User: Which surface of this bacterial isomerase does the 92-residue minibinder cover?

Target sequence: MPQIRIEHSANLAGAFEPGQLALSIHRLCVEHAKATMDACKSRVINVGDVIVADGAAEGFTMHAEIGLLKGRTAEAKGALAEAVLARLAGAVEGKPGVNLSVEVRDMDTDTYRKQVSS

Starting binder sequence: SEEMKQRIRQMMEQVDAQLDPLGREFFRARRRDPNSPEMQRLRASIQRLDDLFSTLLQLKESDPDPAYVEAALREIQAEMERIRAEQEAASN

Co-folded model of the target and the binder:
């Protein structure tokens, strides 16, 4: 069930390999959130217009949102967020001034559905 | 014990560190030619390392006898080195 969105400013394109970053985050979900690898799905989104603060300087951002079904402890979700933040930092290693953030959120169990098309 | 769990965590970090460059190479190879022997070799190596990661996680969660953990870490380290040597040989 982990549904992962990684959004980054366009000026970070080419700084990291999107598939590798996503797979590394999947392993963290397995470790910290007791997810299964098969249940992890990621999308990496190159965002053209990113504004930071007052917009005076060029904005550099990377944000990861990790949706989990309810039932994990605050400690597990916090540990996952910290670990993912470190992986984002590694992905942009050597580029100063990148705004990095991670949020782990609970998905609504009553309205979440999934299947594989045939 | 906490000391054993820390050592298991350190080994998990080492497995991740070995997986990262292979993952980057794998996706690059897949974009060039999804049917290449290179991509298939990289996928096999990644699967072996993923299996080691899973074993380490099970060791950390079960918290078994320290002597058992020590033996398991030695075997995992040896397999990581074998995979590394195979990759170096394939790069020639």
């Amino acid at each position: 069930m982990p549904q992962i969105r990684i959004e980054h400013s366009a000026n970070l394109a080419g700084a990291f390999e999107p598939g590798q970053l996503a797979l590394s985050i999947h392993r963290l979900c397995v470790e910290h959130a007791k997810a299964t690898m098969d249940a992890c799905k990621s999308r990496v989104i190159n965002v053209g217009d990113v504004i930071v603060a007052d917009g005076a300087a060029e904005g550099f951002t990377m944000h990861a949102e990790i949706g989990l079904l309810k039932g994990r402890t605050a400690e597990a979700k916090g540990a996952l967020a910290e670990a993912v933040l470190a992986r984002l930092a590694g992905a942009v290693e050597g580029k100063p001034g990148v705004n990095l953030s991670v949020e782990v959120r609970d998905m609504d169990t009553d309205t979440y559905r999934k299947q594989v098309s045939s | 014990s906490e000391e054993m769990k820390q050592r298991i965590r350190q080994m998990m970090e080492q497995v991740d560190a070995q997986l990262d460059p292979l993952g980057r190479e794998f996706f690059r190879a897949r974009r060039r030619d999804p049917n290449s022997p290179e991509m298939q070799r990289l996928r096999a190596s990644i699967q072996r390392l993923d299996d080691l990661f899973s074993t380490l996680l099970q060791l950390k969660e079960s918290d078994p006898d320290p002597a058992y953990v020590e033996a398991a870490l030695r075997e995992i380290q040896a397999e990581m080195e074998r995979i590394r040597a195979e990759q170096e040989a394939a790069s020639n």

Advisor: Mainly one face of a target helix, from Gly19 through Gln20, Leu23, Arg27 and Val30 to Glu31, along with Glu17 in a loop and Arg87 on another helix. The binder lays its first two helices against this mix of charged and nonpolar groups. All structures and binding effects here come from computation, not measurement.

User: What does histidine in place of the binder's Arg24 do?

Advisor: It ranks lower than the starting design. Both side chains, on the first helix, lie against the target's Glu17 and Gln20, but histidine is shorter and mostly uncharged, so it may complement the glutamate less well.

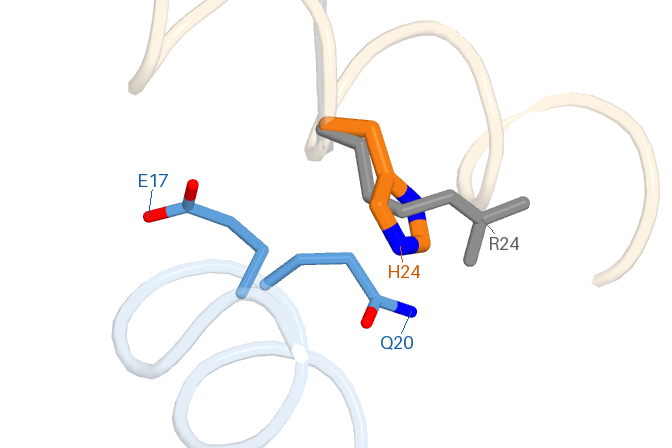
Histidine in place of Arg24 near the target's Glu17 and Gln20, with the old side chain gray, the new one orange and target residues blue. Dashes in these pictures mark polar contacts in a single prediction; the text goes by what most predictions agree on, which may be fewer bonds.

User: And leucine in place of Arg24?

Advisor: That is predicted to be deleterious too. Leucine touches the same two target residues, which suggests that arginine's charge or reach matters beyond simple contact.

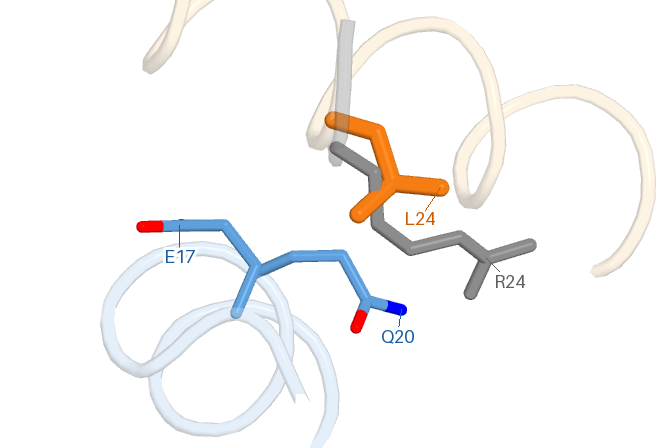
Leucine in place of Arg24, beside the target's Glu17 and Gln20.

User: What about leucine in place of Arg28, a turn further along?

Advisor: It ranks worse. Arginine only grazes the target's Glu17, and leucine makes no lasting contact. Although the binder's Asp20 gains a salt bridge to the target's Arg87, losing positive charge near Glu17 may cost more.

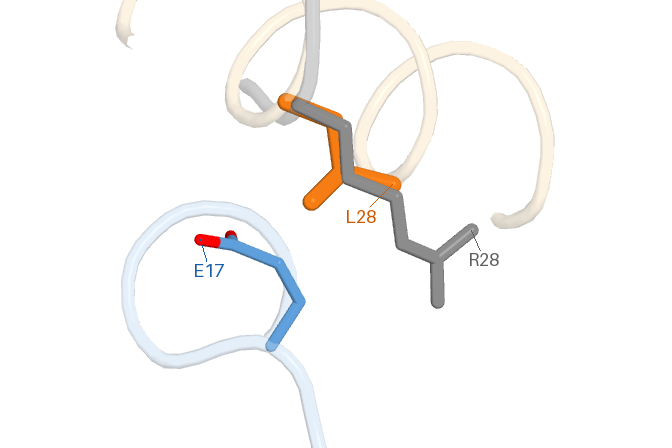
Leucine in place of Arg28, with the target's Glu17.

User: Suppose alanine goes in place of Leu19, alanine in place of Glu25 and isoleucine in place of Thr55?

Advisor: Together they are predicted to be neutral, so the starting design remains the incumbent. Alanine gives up most of Leu19's contact with the target's Arg27, while Asp50 on the binder's second helix gains a salt bridge to that arginine, possibly compensating. Positions 25 and 55 make no sustained contact before or after.

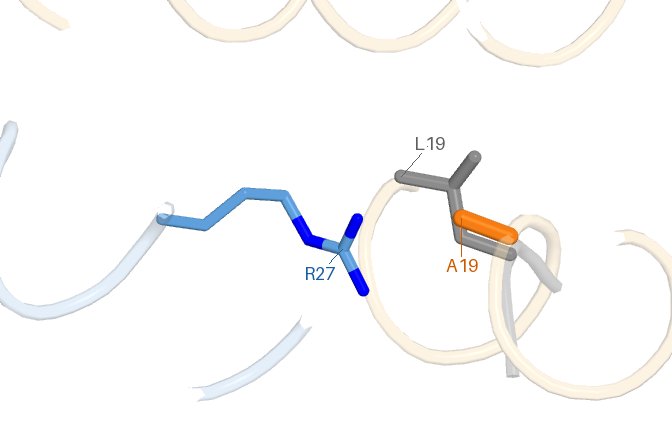
Alanine in place of Leu19, next to the target's Arg27.

User: How does tryptophan in place of Phe53 fare?

Advisor: It ranks higher and becomes the incumbent. On the second helix, phenylalanine rests against the target's Arg27 and Glu31. Tryptophan keeps both and also reaches Val30, so its larger ring probably buries more nonpolar surface.

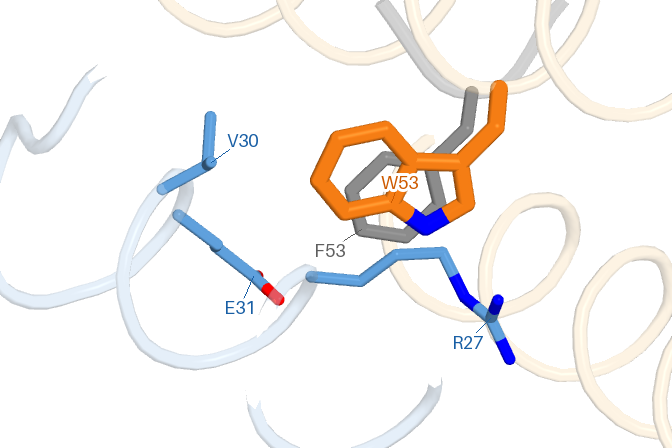
Tryptophan in place of Phe53, with the target's Arg27, Val30 and Glu31.

User: What follows from asparagine in place of Asp50, lysine in place of Trp53 and lysine in place of Leu57?

Advisor: This design is far less likely to bind, by the model. In the incumbent, Asp50 brushes the target's Arg27, and Trp53 and Leu57 cover Val30 and Glu31. The variant cannot be placed reliably on the target. Putting charges over a valine is a plausible cause, though the three effects cannot be separated.

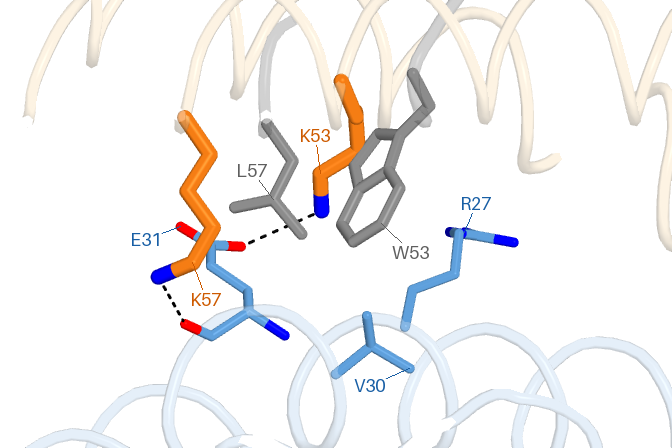
Lysines in place of Trp53 and Leu57, with the target's Arg27, Val30 and Glu31.

User: What about glutamine in place of Asp20?

Advisor: It ranks lower than the incumbent. The aspartate nestles against the target's Gln20, hydrogen-bonds to it and forms a salt bridge with Arg27. The longer, neutral replacement only skims the target's Gln20. Those losses seem to outweigh a new salt bridge from the binder's Asp50 to the target's Arg27.

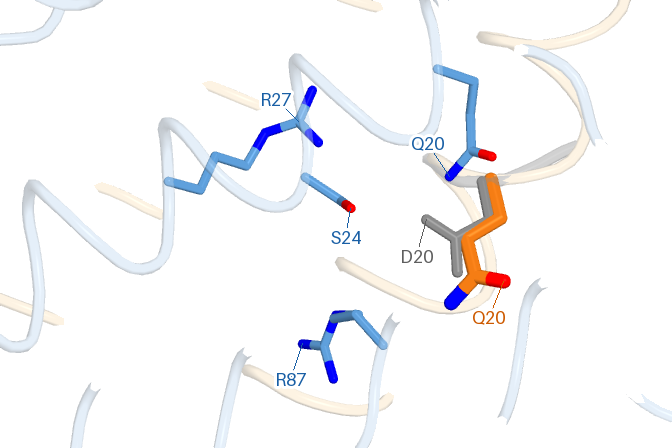
Glutamine in place of Asp20, with the target's Gln20, Ser24, Arg27 and Arg87.

User: And leucine in place of Arg28, now with Trp53 present?

Advisor: Again it ranks worse. The faint contact with the target's Glu17 disappears as before, consistent with a useful charge at the edge of the interface.

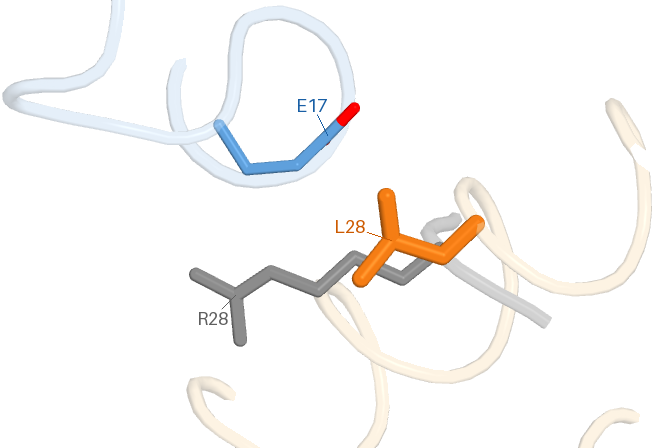
Leucine in place of Arg28 in the Trp53 design, with the target's Glu17.

User: What does glutamate in place of Leu57 do?

Advisor: It is predicted to be deleterious. Leucine sits snugly against the target's Val30 and Glu31, whereas glutamate hardly reaches either. A carboxylate is probably a poor neighbor for both a nonpolar valine and another acid.

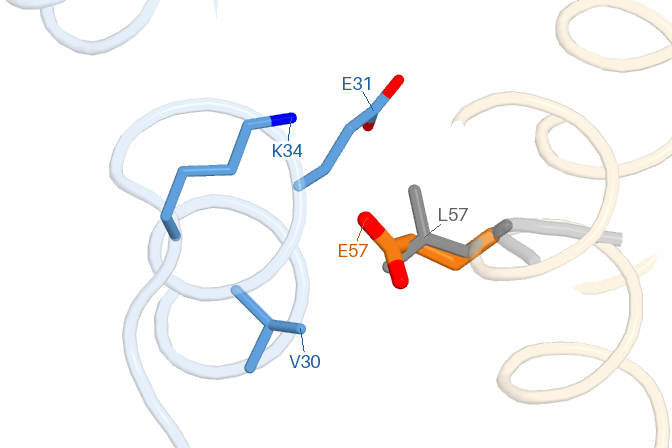
Glutamate in place of Leu57, with the target's Val30, Glu31 and Lys34.

User: Take glutamine in place of Asp20, leucine in place of Phe27 and glutamate in place of Trp53. What then?

Advisor: The design ranks far lower. No dependable binding arrangement emerges. It alters Asp20's polar links, the ring of Trp53, and Phe27, which spans the target's Glu17, Gly19, Gln20 and Leu23. The glutamine already ranks worse alone, but each change's share is unknown.

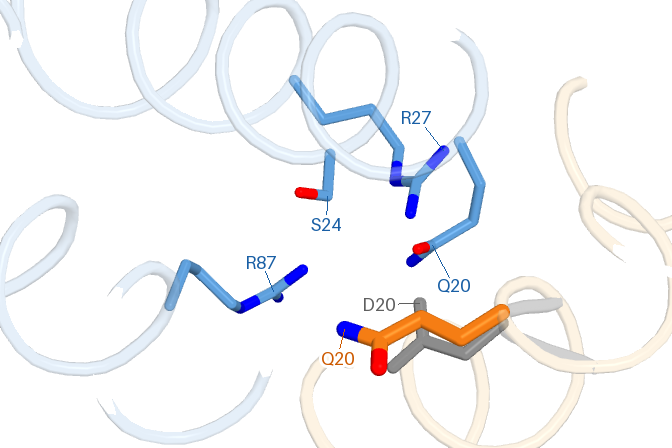
Glutamine in place of Asp20, with the variant laid onto the earlier design's pose, beside the target's Gln20, Ser24, Arg27 and Arg87.

User: How about phenylalanine in place of Arg9?

Advisor: It ranks worse. Neither side chain, early in the first helix, holds a contact with the target, so the contacts do not explain this result.

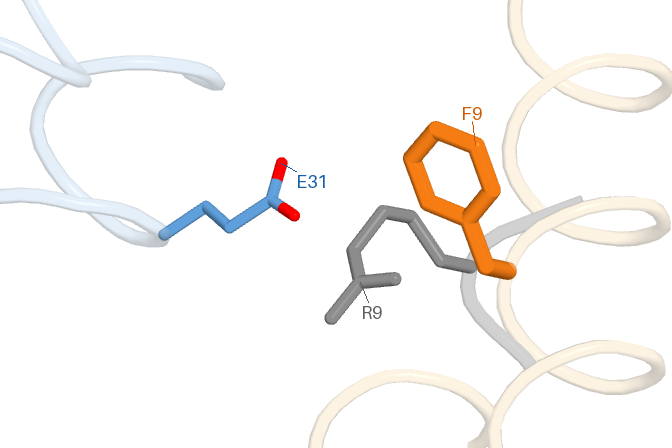
Phenylalanine in place of Arg9, with the target's Glu31.

User: And tyrosine in place of Leu19?

Advisor: The change is predicted to be strongly deleterious. Tyrosine still leans on the target's Arg27, but the binder's Asp20 loses its salt bridge to that residue, and both Asp20 and Arg24 lose their packing against the target's Gln20. Since alanine is tolerated here in a combined design, the bulky ring may be displacing its neighbors.

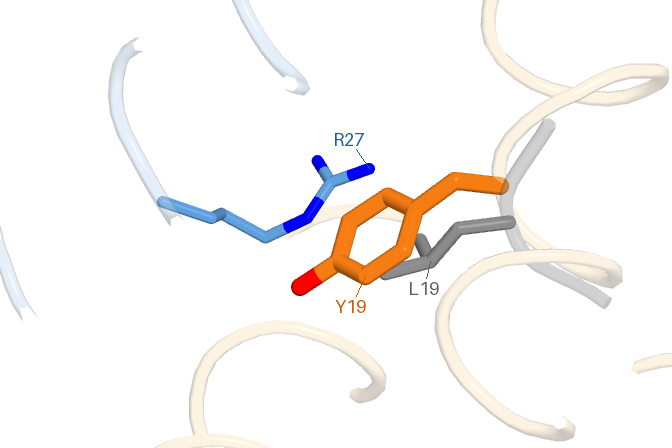
Tyrosine in place of Leu19, beside the target's Arg27.

User: What happens with glutamate in place of Gly23?

Advisor: This design is more likely to bind, by the model, and takes over as incumbent. Glycine, on the first helix, scarcely meets the target's Gln20. Glutamate lies along Gln20 and Leu23 and forms a salt bridge with Arg27, as the binder's Asp50 now does too. It appears to fill a gap with a complementary charge, and may also steady the helix.

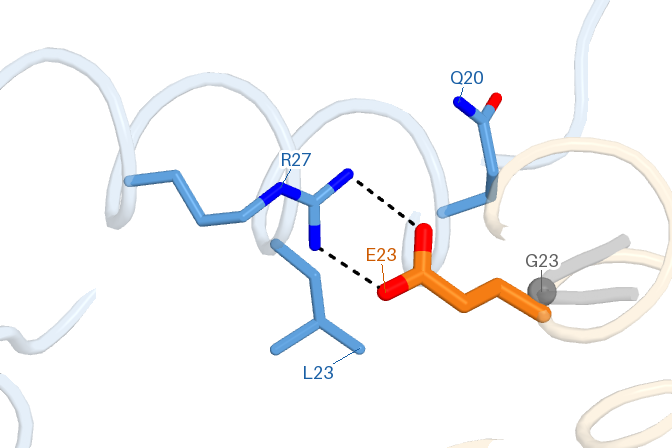
Glutamate in place of Gly23, with the target's Gln20, Leu23 and Arg27.

User: From there, what about serine in place of Asp20?

Advisor: It is predicted to be neutral, and the incumbent keeps aspartate. Serine loses the salt bridges to the target's Arg27 and Arg87 but, unlike glutamine, preserves the hydrogen bond and close fit with Gln20. A short polar side chain may be enough, at least with the binder's Glu23 pairing with the target's Arg27.

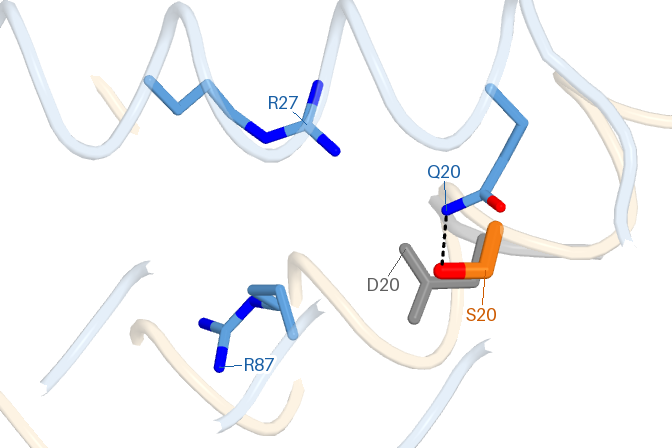
Serine in place of Asp20, with the target's Gln20, Arg27 and Arg87.

User: Now tyrosine in place of Asp50, arginine in place of Lys60 and glutamine in place of Glu61?

Advisor: The combination ranks better and is the new incumbent. Tyrosine trades a salt bridge with the target's Arg27 for packing against Arg27 and Met37. Arginine keeps lysine's salt bridge to the target's Glu31 and adds closer contact with it. Glutamine gives up a salt bridge to the target's Lys34 and only brushes Glu31. The added packing may explain the gain, but no single change can be credited.

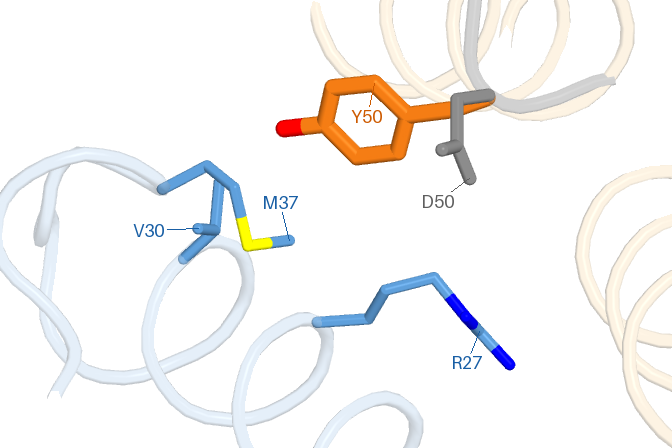
Tyrosine in place of Asp50, with the target's Arg27, Val30 and Met37.

User: What does histidine in place of that Tyr50 do?

Advisor: It ranks lower. Histidine still touches the target's Arg27 and Met37, but its smaller, more polar ring probably covers them less well.

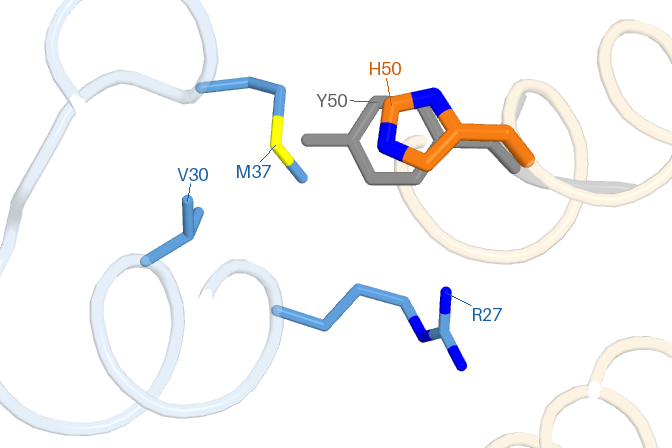
Histidine in place of Tyr50, with the target's Arg27, Val30 and Met37.

User: And aspartate in place of Phe27?

Advisor: The design is much less likely to bind, by the model. The ring's broad contact with the target's Glu17, Gly19, Gln20 and Leu23 goes, and no reliable placement remains. A small acid presumably cannot cover that patch and may repel Glu17.

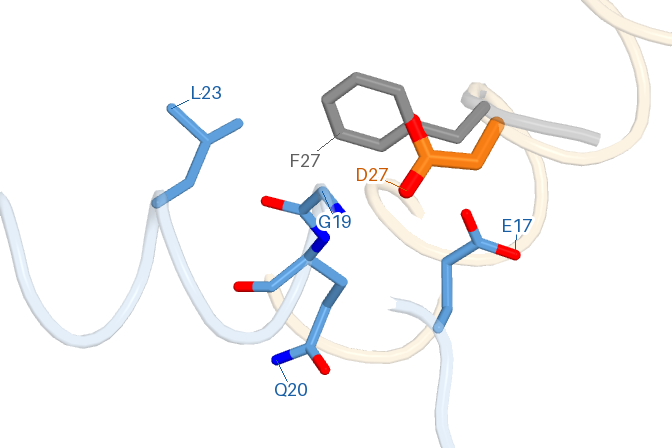
Aspartate in place of Phe27, with the variant laid onto the earlier design's pose, beside the target's Glu17, Gly19, Gln20 and Leu23.

User: What about methionine in place of Glu23, glutamate in place of Arg24 and glutamate in place of Arg31?

Advisor: That ranks far worse. Methionine retains contact with the target's Gln20 and Leu23 but loses the salt bridge to Arg27. Glutamate at 24 still lies against the target's Glu17 and Gln20, while the binder's position 31 loses its salt bridge to Glu17. Lost ion pairs and charge repulsion could both contribute.

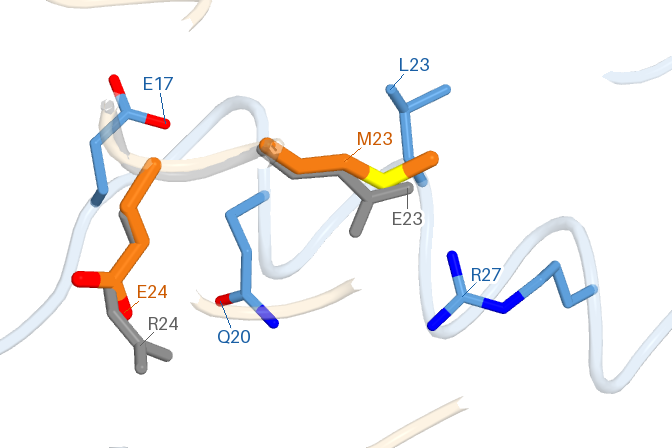
Methionine in place of Glu23 and glutamate in place of Arg24, with the target's Glu17, Gln20, Leu23 and Arg27.

User: Which design is best overall?

Advisor: The one carrying Glu23, Tyr50, Trp53, Arg60 and Gln61. It ranks far higher than the start, and its interface is predicted with confidence.

Final binder sequence: SEEMKQRIRQMMEQVDAQLDPLEREFFRARRRDPNSPEMQRLRASIQRLYDLWSTLLQLRQSDPDPAYVEAALREIQAEMERIRAEQEAASN

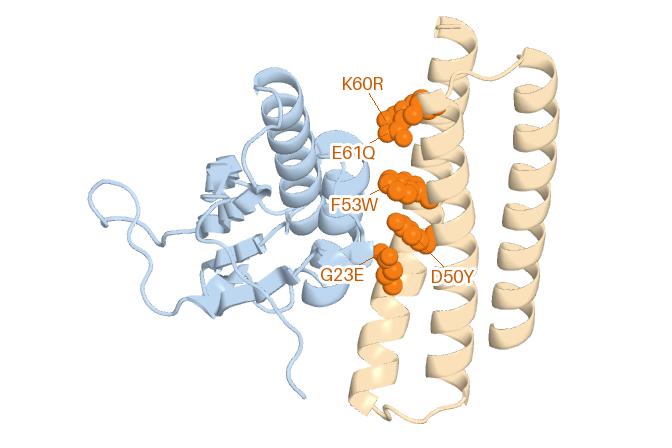
The final complex, with the target pale blue, the binder pale orange and side chains that differ from the start as orange spheres.

User: So what does this target want from a binder?

Advisor: The predictions favor large nonpolar side chains amid matched charges. On the binder, that means Phe27 over the target's Gly19 and Leu23, Trp53 and Leu57 over Val30, and Tyr50 against Arg27 and Met37.

They favor acids facing the target's Arg27, especially the binder's Glu23, supported by Asp16 and Asp20. Serine also serves at position 20, keeping the hydrogen bond to the target's Gln20. Arginines suit binder positions 24, 28 and 31 near the target's Glu17, and a basic residue suits position 60 opposite Glu31.

They disfavor charges at binder positions 27, 53 and 57, a bulky ring at 19, glutamine at 20, phenylalanine at 9, and removing or reversing the positive charges around the target's Glu17.